Designing a minibinder for a Neptunomonas acetyltransferase

The target is [ribosomal protein bS18]-alanine N-acetyltransferase from Neptunomonas.

Target sequence: MNRYCVAALAASDIPAIGVLETCCLPHEAWSESQLLAHLQHPDTLNMGVYDQDRLIAFAISRVVLDEVELYQIATHPAYAGQGVASQLLSSLVTRWRSQHCTVALLEVNASNVAALRLYAKIGFVENGRRRGYYQTEAGKQDAVLMQLSI

Starting binder sequence: SRRERRRKALIRRAHRLQRHMENILRDAQNFYDTRLDEEEFWRRYGPYDDSEEEYLELKEQLEAVEARLAQ

Nothing here was tested at the bench: all structures and all changes in binding are computed predictions.

Mutant 1. The first swap is I11K, made in the starting design, which serves as the template until a mutant improves on it. I11 lies in the binder's first helix and rests against target L65. The swap is predicted to be damaging and is dropped. The mutant cannot be placed reliably on the target, so its contacts are unknown. Probably a charged lysine is a poor substitute for isoleucine as the partner of an oily leucine.

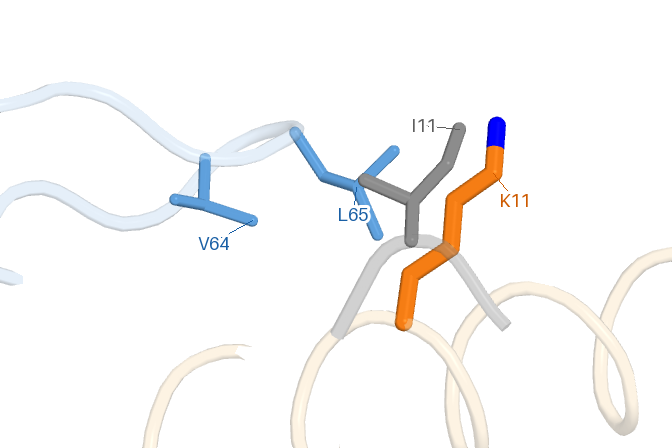
I11K near target V64 and L65, with the old side chain gray, the new one orange and target residues blue. Only one of the repeated predictions is pictured each time, with dashes for its possible hydrogen bonds; a bond that most other predictions lack is treated as absent in the text.

Mutant 2. R19G changes an arginine in the first helix that forms a salt bridge with target E69 and leans on target Y71. It is predicted to destabilize the complex, and the template stays. No dependable binding mode emerges. Glycine offers neither a charge for the glutamate nor a surface for the ring, and it also tends to loosen helices, so several losses may add up.

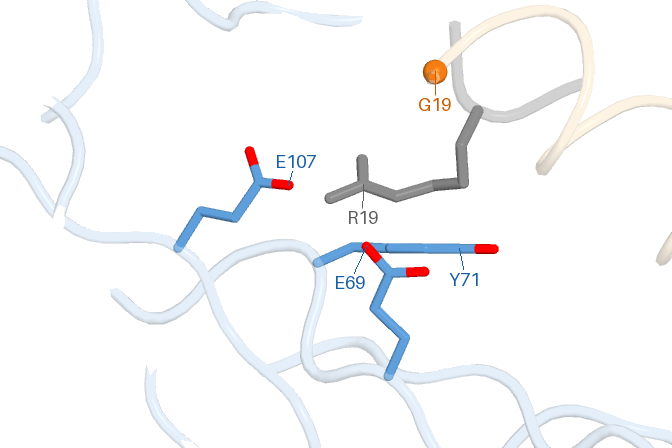
R19G beside target E69, Y71 and E107.

Mutant 3. K8L/H15V alters two first-helix residues, which touch target L65 and V64 respectively. The pair is predicted to be damaging and is not kept. Its placement on the target is uncertain. Making side chains more hydrophobic near a hydrophobic patch is evidently no guarantee of a better fit. Valine may be too short to replace histidine, but the two effects cannot be separated.

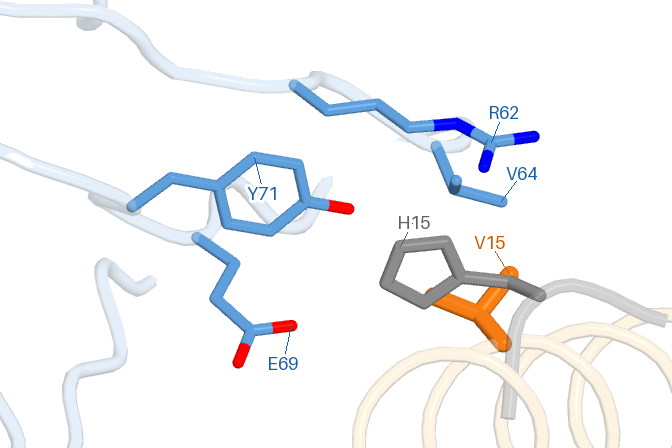
H15V with target R62, V64, E69 and Y71.

Mutant 4. E22D shortens a first-helix glutamate that only grazes target H38 and Y71. The swap is predicted to be tolerated, with no real gain, so the template is unchanged. Keeping the charge at a marginal position plausibly costs little. The mutant's position on the target is unresolved, however, which leaves that explanation tentative.

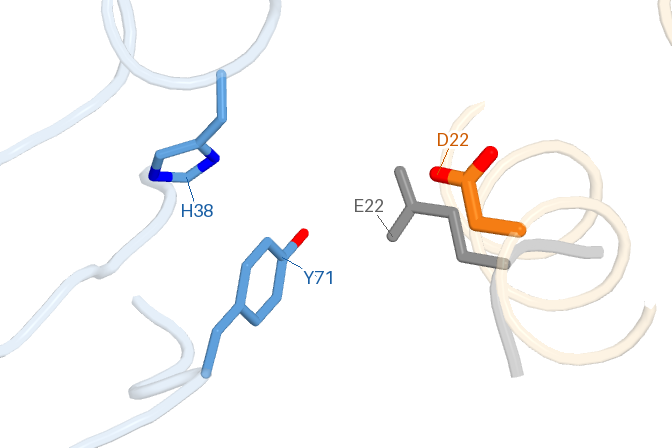
E22D next to target H38 and Y71.

Mutant 5. In R26Y, the residue replaced is a first-helix arginine lying against target E28 and W30. Tyrosine is predicted to destabilize the complex and is discarded. There is no trustworthy arrangement to inspect. A long, flexible, positive side chain may suit a loop bearing both an acid and an aromatic ring better than a stiff, neutral one does.

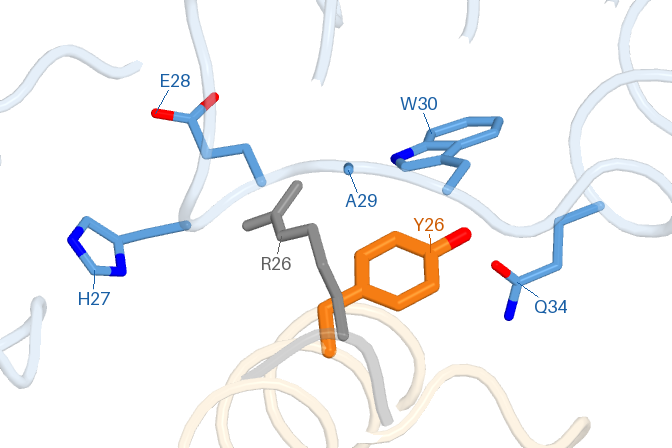
R26Y with target H27, E28, A29, W30 and Q34.

Mutant 6. R26D/R35S changes that same arginine together with R35, which reaches from the loop after the first helix to form a hydrogen bond with target T22. The combination is predicted to be damaging, and neither swap goes forward. The binder finds no well-defined seat. Aspartate could repel target E28, and serine may fall short of T22; either could contribute.

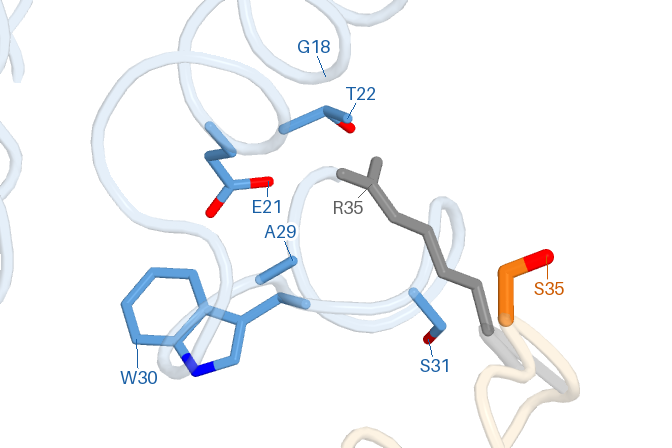
R35S, overlaid on the template's pose, with target G18, E21, T22, A29, W30 and S31.

Mutant 7. L36F enlarges a binder loop residue that just brushes target S31. Phenylalanine is predicted to be tolerated but brings no advantage, and it is not adopted. The ring makes no lasting contact with the target, which probably explains why the added bulk matters so little.

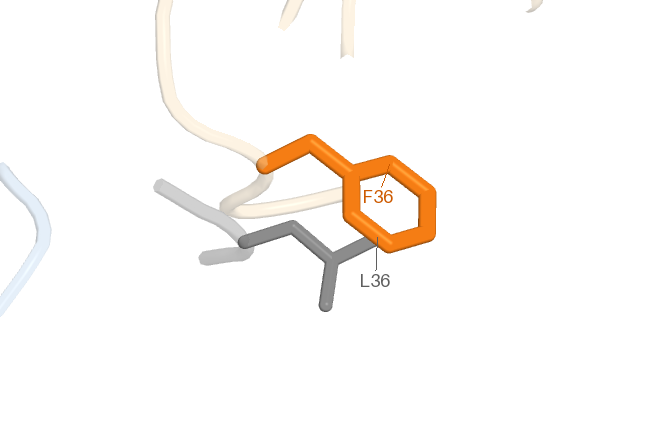
L36F, with no target residue close enough to draw.

Mutant 8. R19D/R35Y replaces the arginine paired with target E69 and the loop arginine bonded to target T22. Together the swaps are predicted to destabilize the complex, so the template stands. No convincing bound structure results. Aspartate at 19 would turn an attraction to E69 into a repulsion, a likely cause, although the tyrosine's share is unknown.

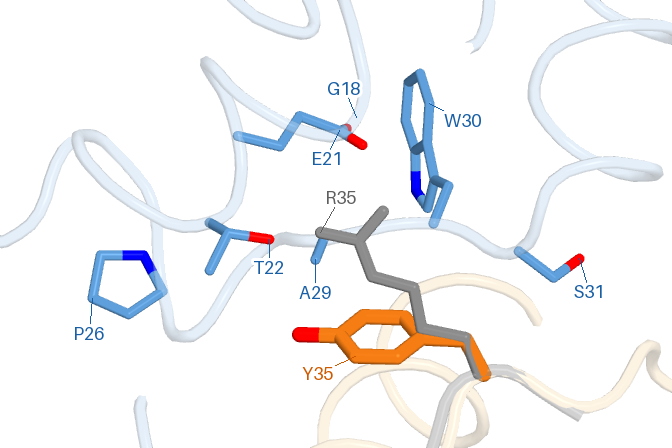
R35Y, superimposed on the template's pose, with target G18, E21, T22, P26, A29, W30 and S31.

Mutant 9. F31Y adds a hydroxyl to a ring near the end of the first helix that has no persistent contact with the target. This swap is predicted to be advantageous, and the mutant becomes the template. Y31 makes no persistent contact either, but farther back along the helix, binder H15 gains a hydrogen bond to target Y71. A subtle adjustment of the helix is possible, though the contacts at 31 do not explain the gain.

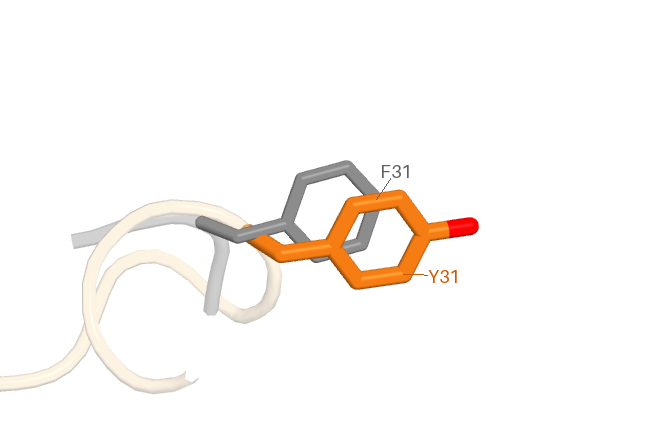
F31Y, with no target residue within drawing range.

Mutant 10. R19L puts leucine in place of the arginine that bridges to target E69 and lies against Y71. The change is predicted to be damaging and is set aside. Its binding geometry is unsettled. Leucine favors helices and supplies a nonpolar surface, so this result suggests that glycine's flexibility was not the whole problem in mutant 2. Arginine's charge and reach probably matter.

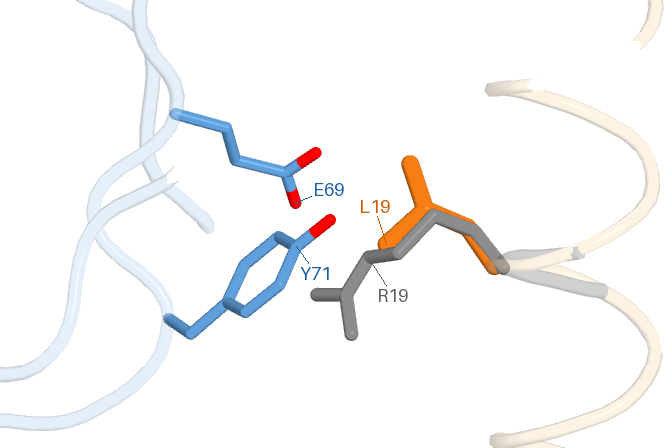
R19L, placed on the template's pose, beside target E69 and Y71.

Mutant 11. R19K/N23Y/L25T/N30E makes four swaps along the first helix. In the template, R19 pairs with target E69, N23 hydrogen-bonds to target Y133, L25 skims target Q34, and N30 bonds to the backbone of target H27. The set is predicted to destabilize the complex severely and is rejected. The mutant has no reliable placement. Lysine preserves the charge at 19, but that does not rescue a design in which both hydrogen-bonding asparagines also change. No single swap can be blamed.

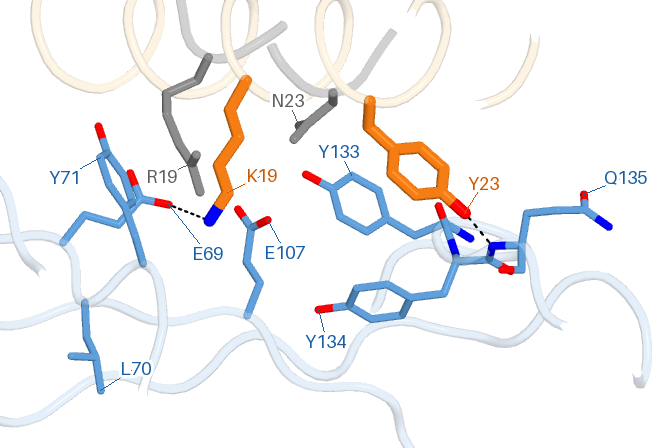
R19K and N23Y with target E69, L70, Y71, E107, Y133, Y134 and Q135.

Mutant 12. L25Q/N30E changes the leucine at the fringe of target Q34 and the asparagine that lies against target H27 and bonds to its backbone. The pair is predicted to be highly damaging, and the template is retained. Again the bound arrangement is unclear. N30E is the stronger suspect, because L25 contributes so little contact. Asparagine can donate a hydrogen bond to a backbone carbonyl, whereas charged glutamate cannot, and glutamate also brings a negative charge toward a loop containing target E28.

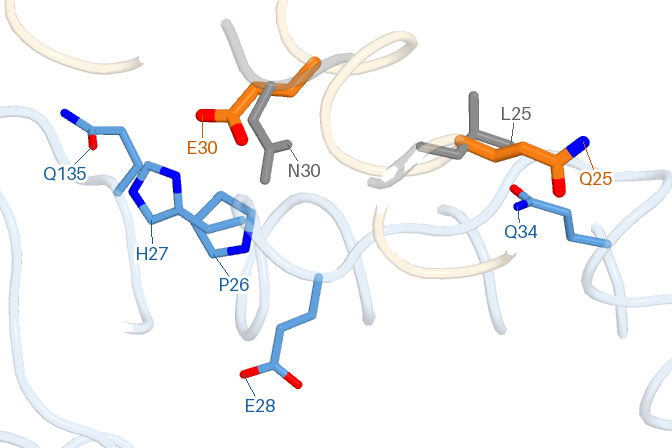
N30E and L25Q, overlaid on the template's pose, with target P26, H27, E28, Q34 and Q135.

Mutant 13. E22D/N23M/L25F/R26Q reworks one stretch of the first helix. E22 and L25 lightly touch target H38 and Q34, N23 bonds to target Y133, and R26 meets target E28. The four swaps are predicted to destabilize the complex and are not carried forward. The binder adopts a different pose: D22 sits against target Q34, M23 grazes target A29 and Q34, Q26 grazes target S31 and S33, and F25 has no regular partner. These mostly glancing contacts seem a poor exchange for the original ones.

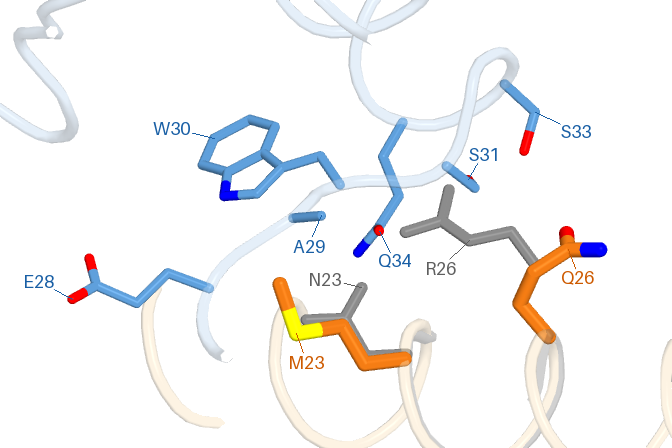
R26Q and N23M, with the old binder laid onto the new pose, near target E28, A29, W30, S31, S33 and Q34.

Mutant 14. D27F/E52Y replaces two acids: D27, in the first helix and just within reach of target Y133, and E52, in the third helix with no stable target contact. The pair is predicted to stabilize the complex greatly, and both swaps enter the template. F27 nestles against target E28, Y133 and Y134, while Y52 stays out of contact. As the binder shifts, its R12 reaches target E67, its R16 forms a salt bridge with that glutamate, and its H20 meets target R130. Binder R26 loses target E28, and R35 loses its bond to T22. F27 is the likelier source of the gain, since it offers a ring to two tyrosines and removes a negative charge near E28, but it is not tested alone.

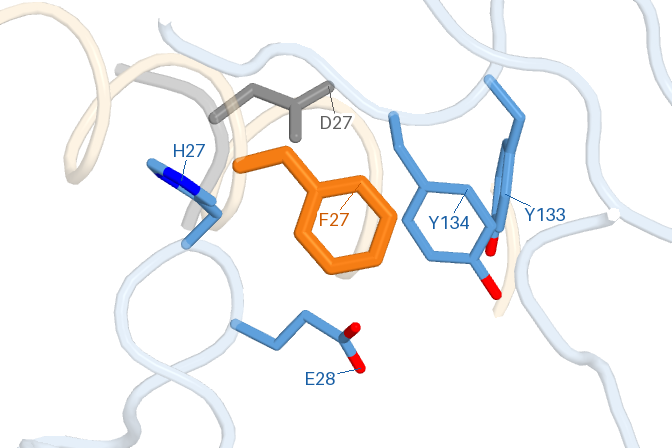
D27F among target H27, E28, Y133 and Y134.

Mutant 15. R12N/H15W/N23L/N30F changes four contact residues of the first helix. R12 touches target L65 and E67 and forms a salt bridge with D66. H15 lies against target R62 and V64 and bonds to Y71. N23 now bonds to target E107 as well as Y133, and N30 to the backbone of target H27 and A29. This mutant is predicted to be severely damaging and is abandoned. No credible pose is found. Losing a salt bridge and several hydrogen bonds at once probably outweighs anything the new hydrophobic surface could supply.

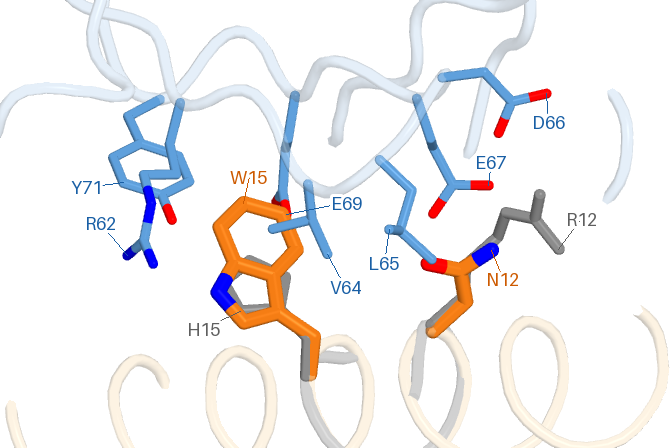
H15W and R12N, superimposed on the template's pose, with target R62, V64, L65, D66, E67, E69 and Y71.

Mutant 16. Q29N/D33G/D37S/E60A alters one residue in the first helix, two in the following loop and one in the third helix. None is in sustained contact with the target. The set is predicted to be advantageous, and all four swaps join the template. The replacements also stay clear of the target, but binder Y31 gains contact with target T136. Removing three negative charges may help against an acidic surface, or the loop may settle differently. Both explanations are indirect, and no one swap can take the credit.

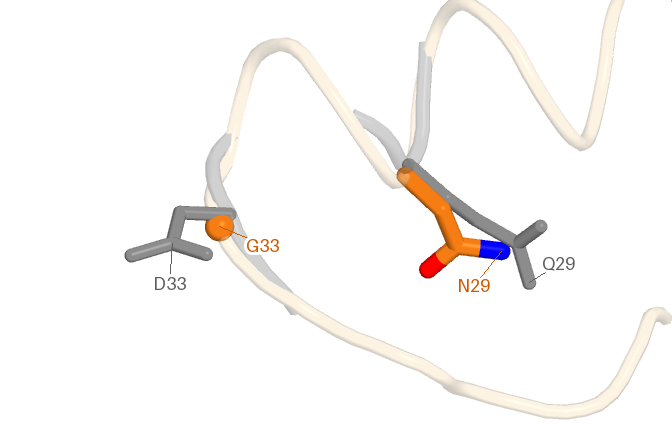
Q29N and D33G, with no target residue near enough to show.

Mutant 17. K8Y/H15S/N23F/D49N changes three first-helix residues and one in a later loop. K8 rests on target L65, H15 and N23 hold the hydrogen bonds to target Y71, E107 and Y133, and D49 grazes target Q135. A large destabilization of the complex is predicted, so the template remains. Y8 and N49 keep their predecessors' contacts, but S15 touches only target V64. F23 lies against target E28, Y133 and Y134, while binder F27 loses Y133. New contacts from binder R12, R26 and F27 to target E67, E28 and H27, respectively, do not compensate. The likely costs are the missing hydrogen bonds and two phenylalanines competing for one patch.

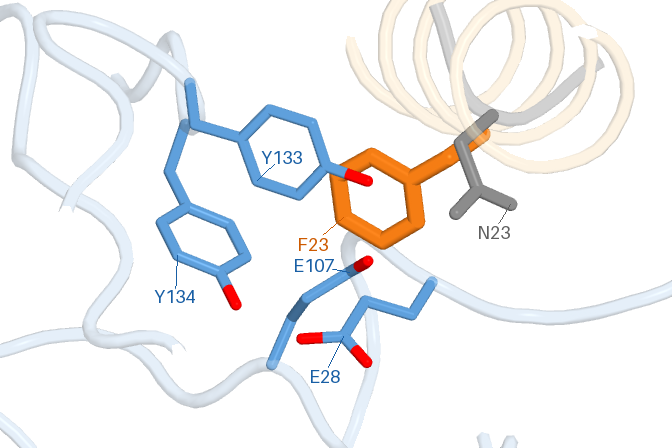
N23F with target E28, E107, Y133 and Y134.

Mutant 18. H15L/Y31T replaces the histidine that touches target R62 and V64 and bonds to Y71, and the tyrosine lying against target Q135 and T136. These swaps are predicted to be damaging and are left out. L15 keeps R62 and V64 but loses the bond to Y71. T31 keeps both neighbors and adds hydrogen bonds to target H27 and the Q135 backbone, while binder R12 gains a salt bridge to target E67. Extra polar contacts thus need not improve a design. The lost histidine bond or the lost aromatic surface may count for more.

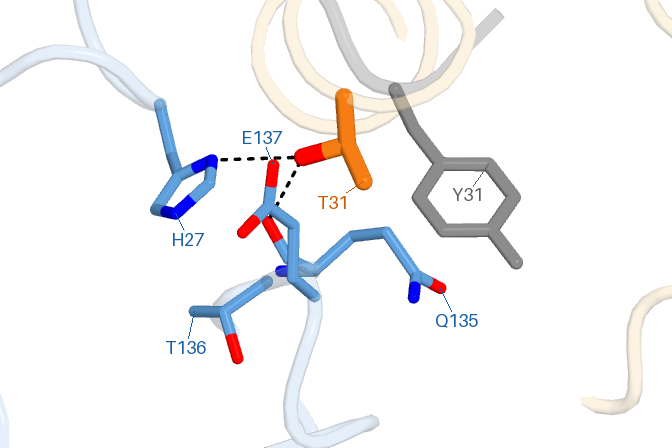
Y31T beside target H27, Q135, T136 and E137.

The best design overall is mutant 16, carrying D27F/Q29N/F31Y/D33G/D37S/E52Y/E60A. It is predicted to form a far more stable complex than the starting design, and its interface is modelled with confidence.

Final binder sequence: SRRERRRKALIRRAHRLQRHMENILRFANNYYGTRLSEEEFWRRYGPYDDSYEEYLELKAQLEAVEARLAQ

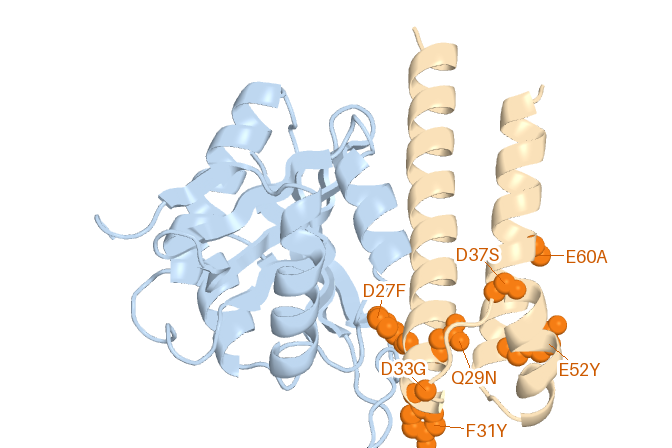
The whole final complex, with the target pale blue, the binder pale orange and side chains that differ from the start as orange spheres.

The predictions favor a binder whose first helix carries nearly the whole interface. At one end, binder K8 and a hydrophobic I11 cover target L65, while arginines at 12, 16 and 19 pair with target D66, E67 and E69. In the middle, they favor polar side chains that make specific hydrogen bonds: histidine at 15 for target Y71, and asparagine at 23 for target E107 and Y133. Binder H20 adds contact with target R130 and Y133. At the far end, the preferred design has R26 against target A29 and W30, phenylalanine at 27 against the target's Y133 and Y134, asparagine at 30 for the backbone of target H27 and A29, and tyrosine at 31 beside target Q135 and T136.

The predictions argue against lysine at 11, giving up arginine at 19 or 26, and placing new acids near the target's glutamates. They also disfavor replacing H15, N23 or N30, although those changes appear only in combinations. Binder positions 22 and 36 accept the swaps tried singly, and trimming acidic residues outside the interface may help, provided the first helix keeps its salt bridges and hydrogen bonds.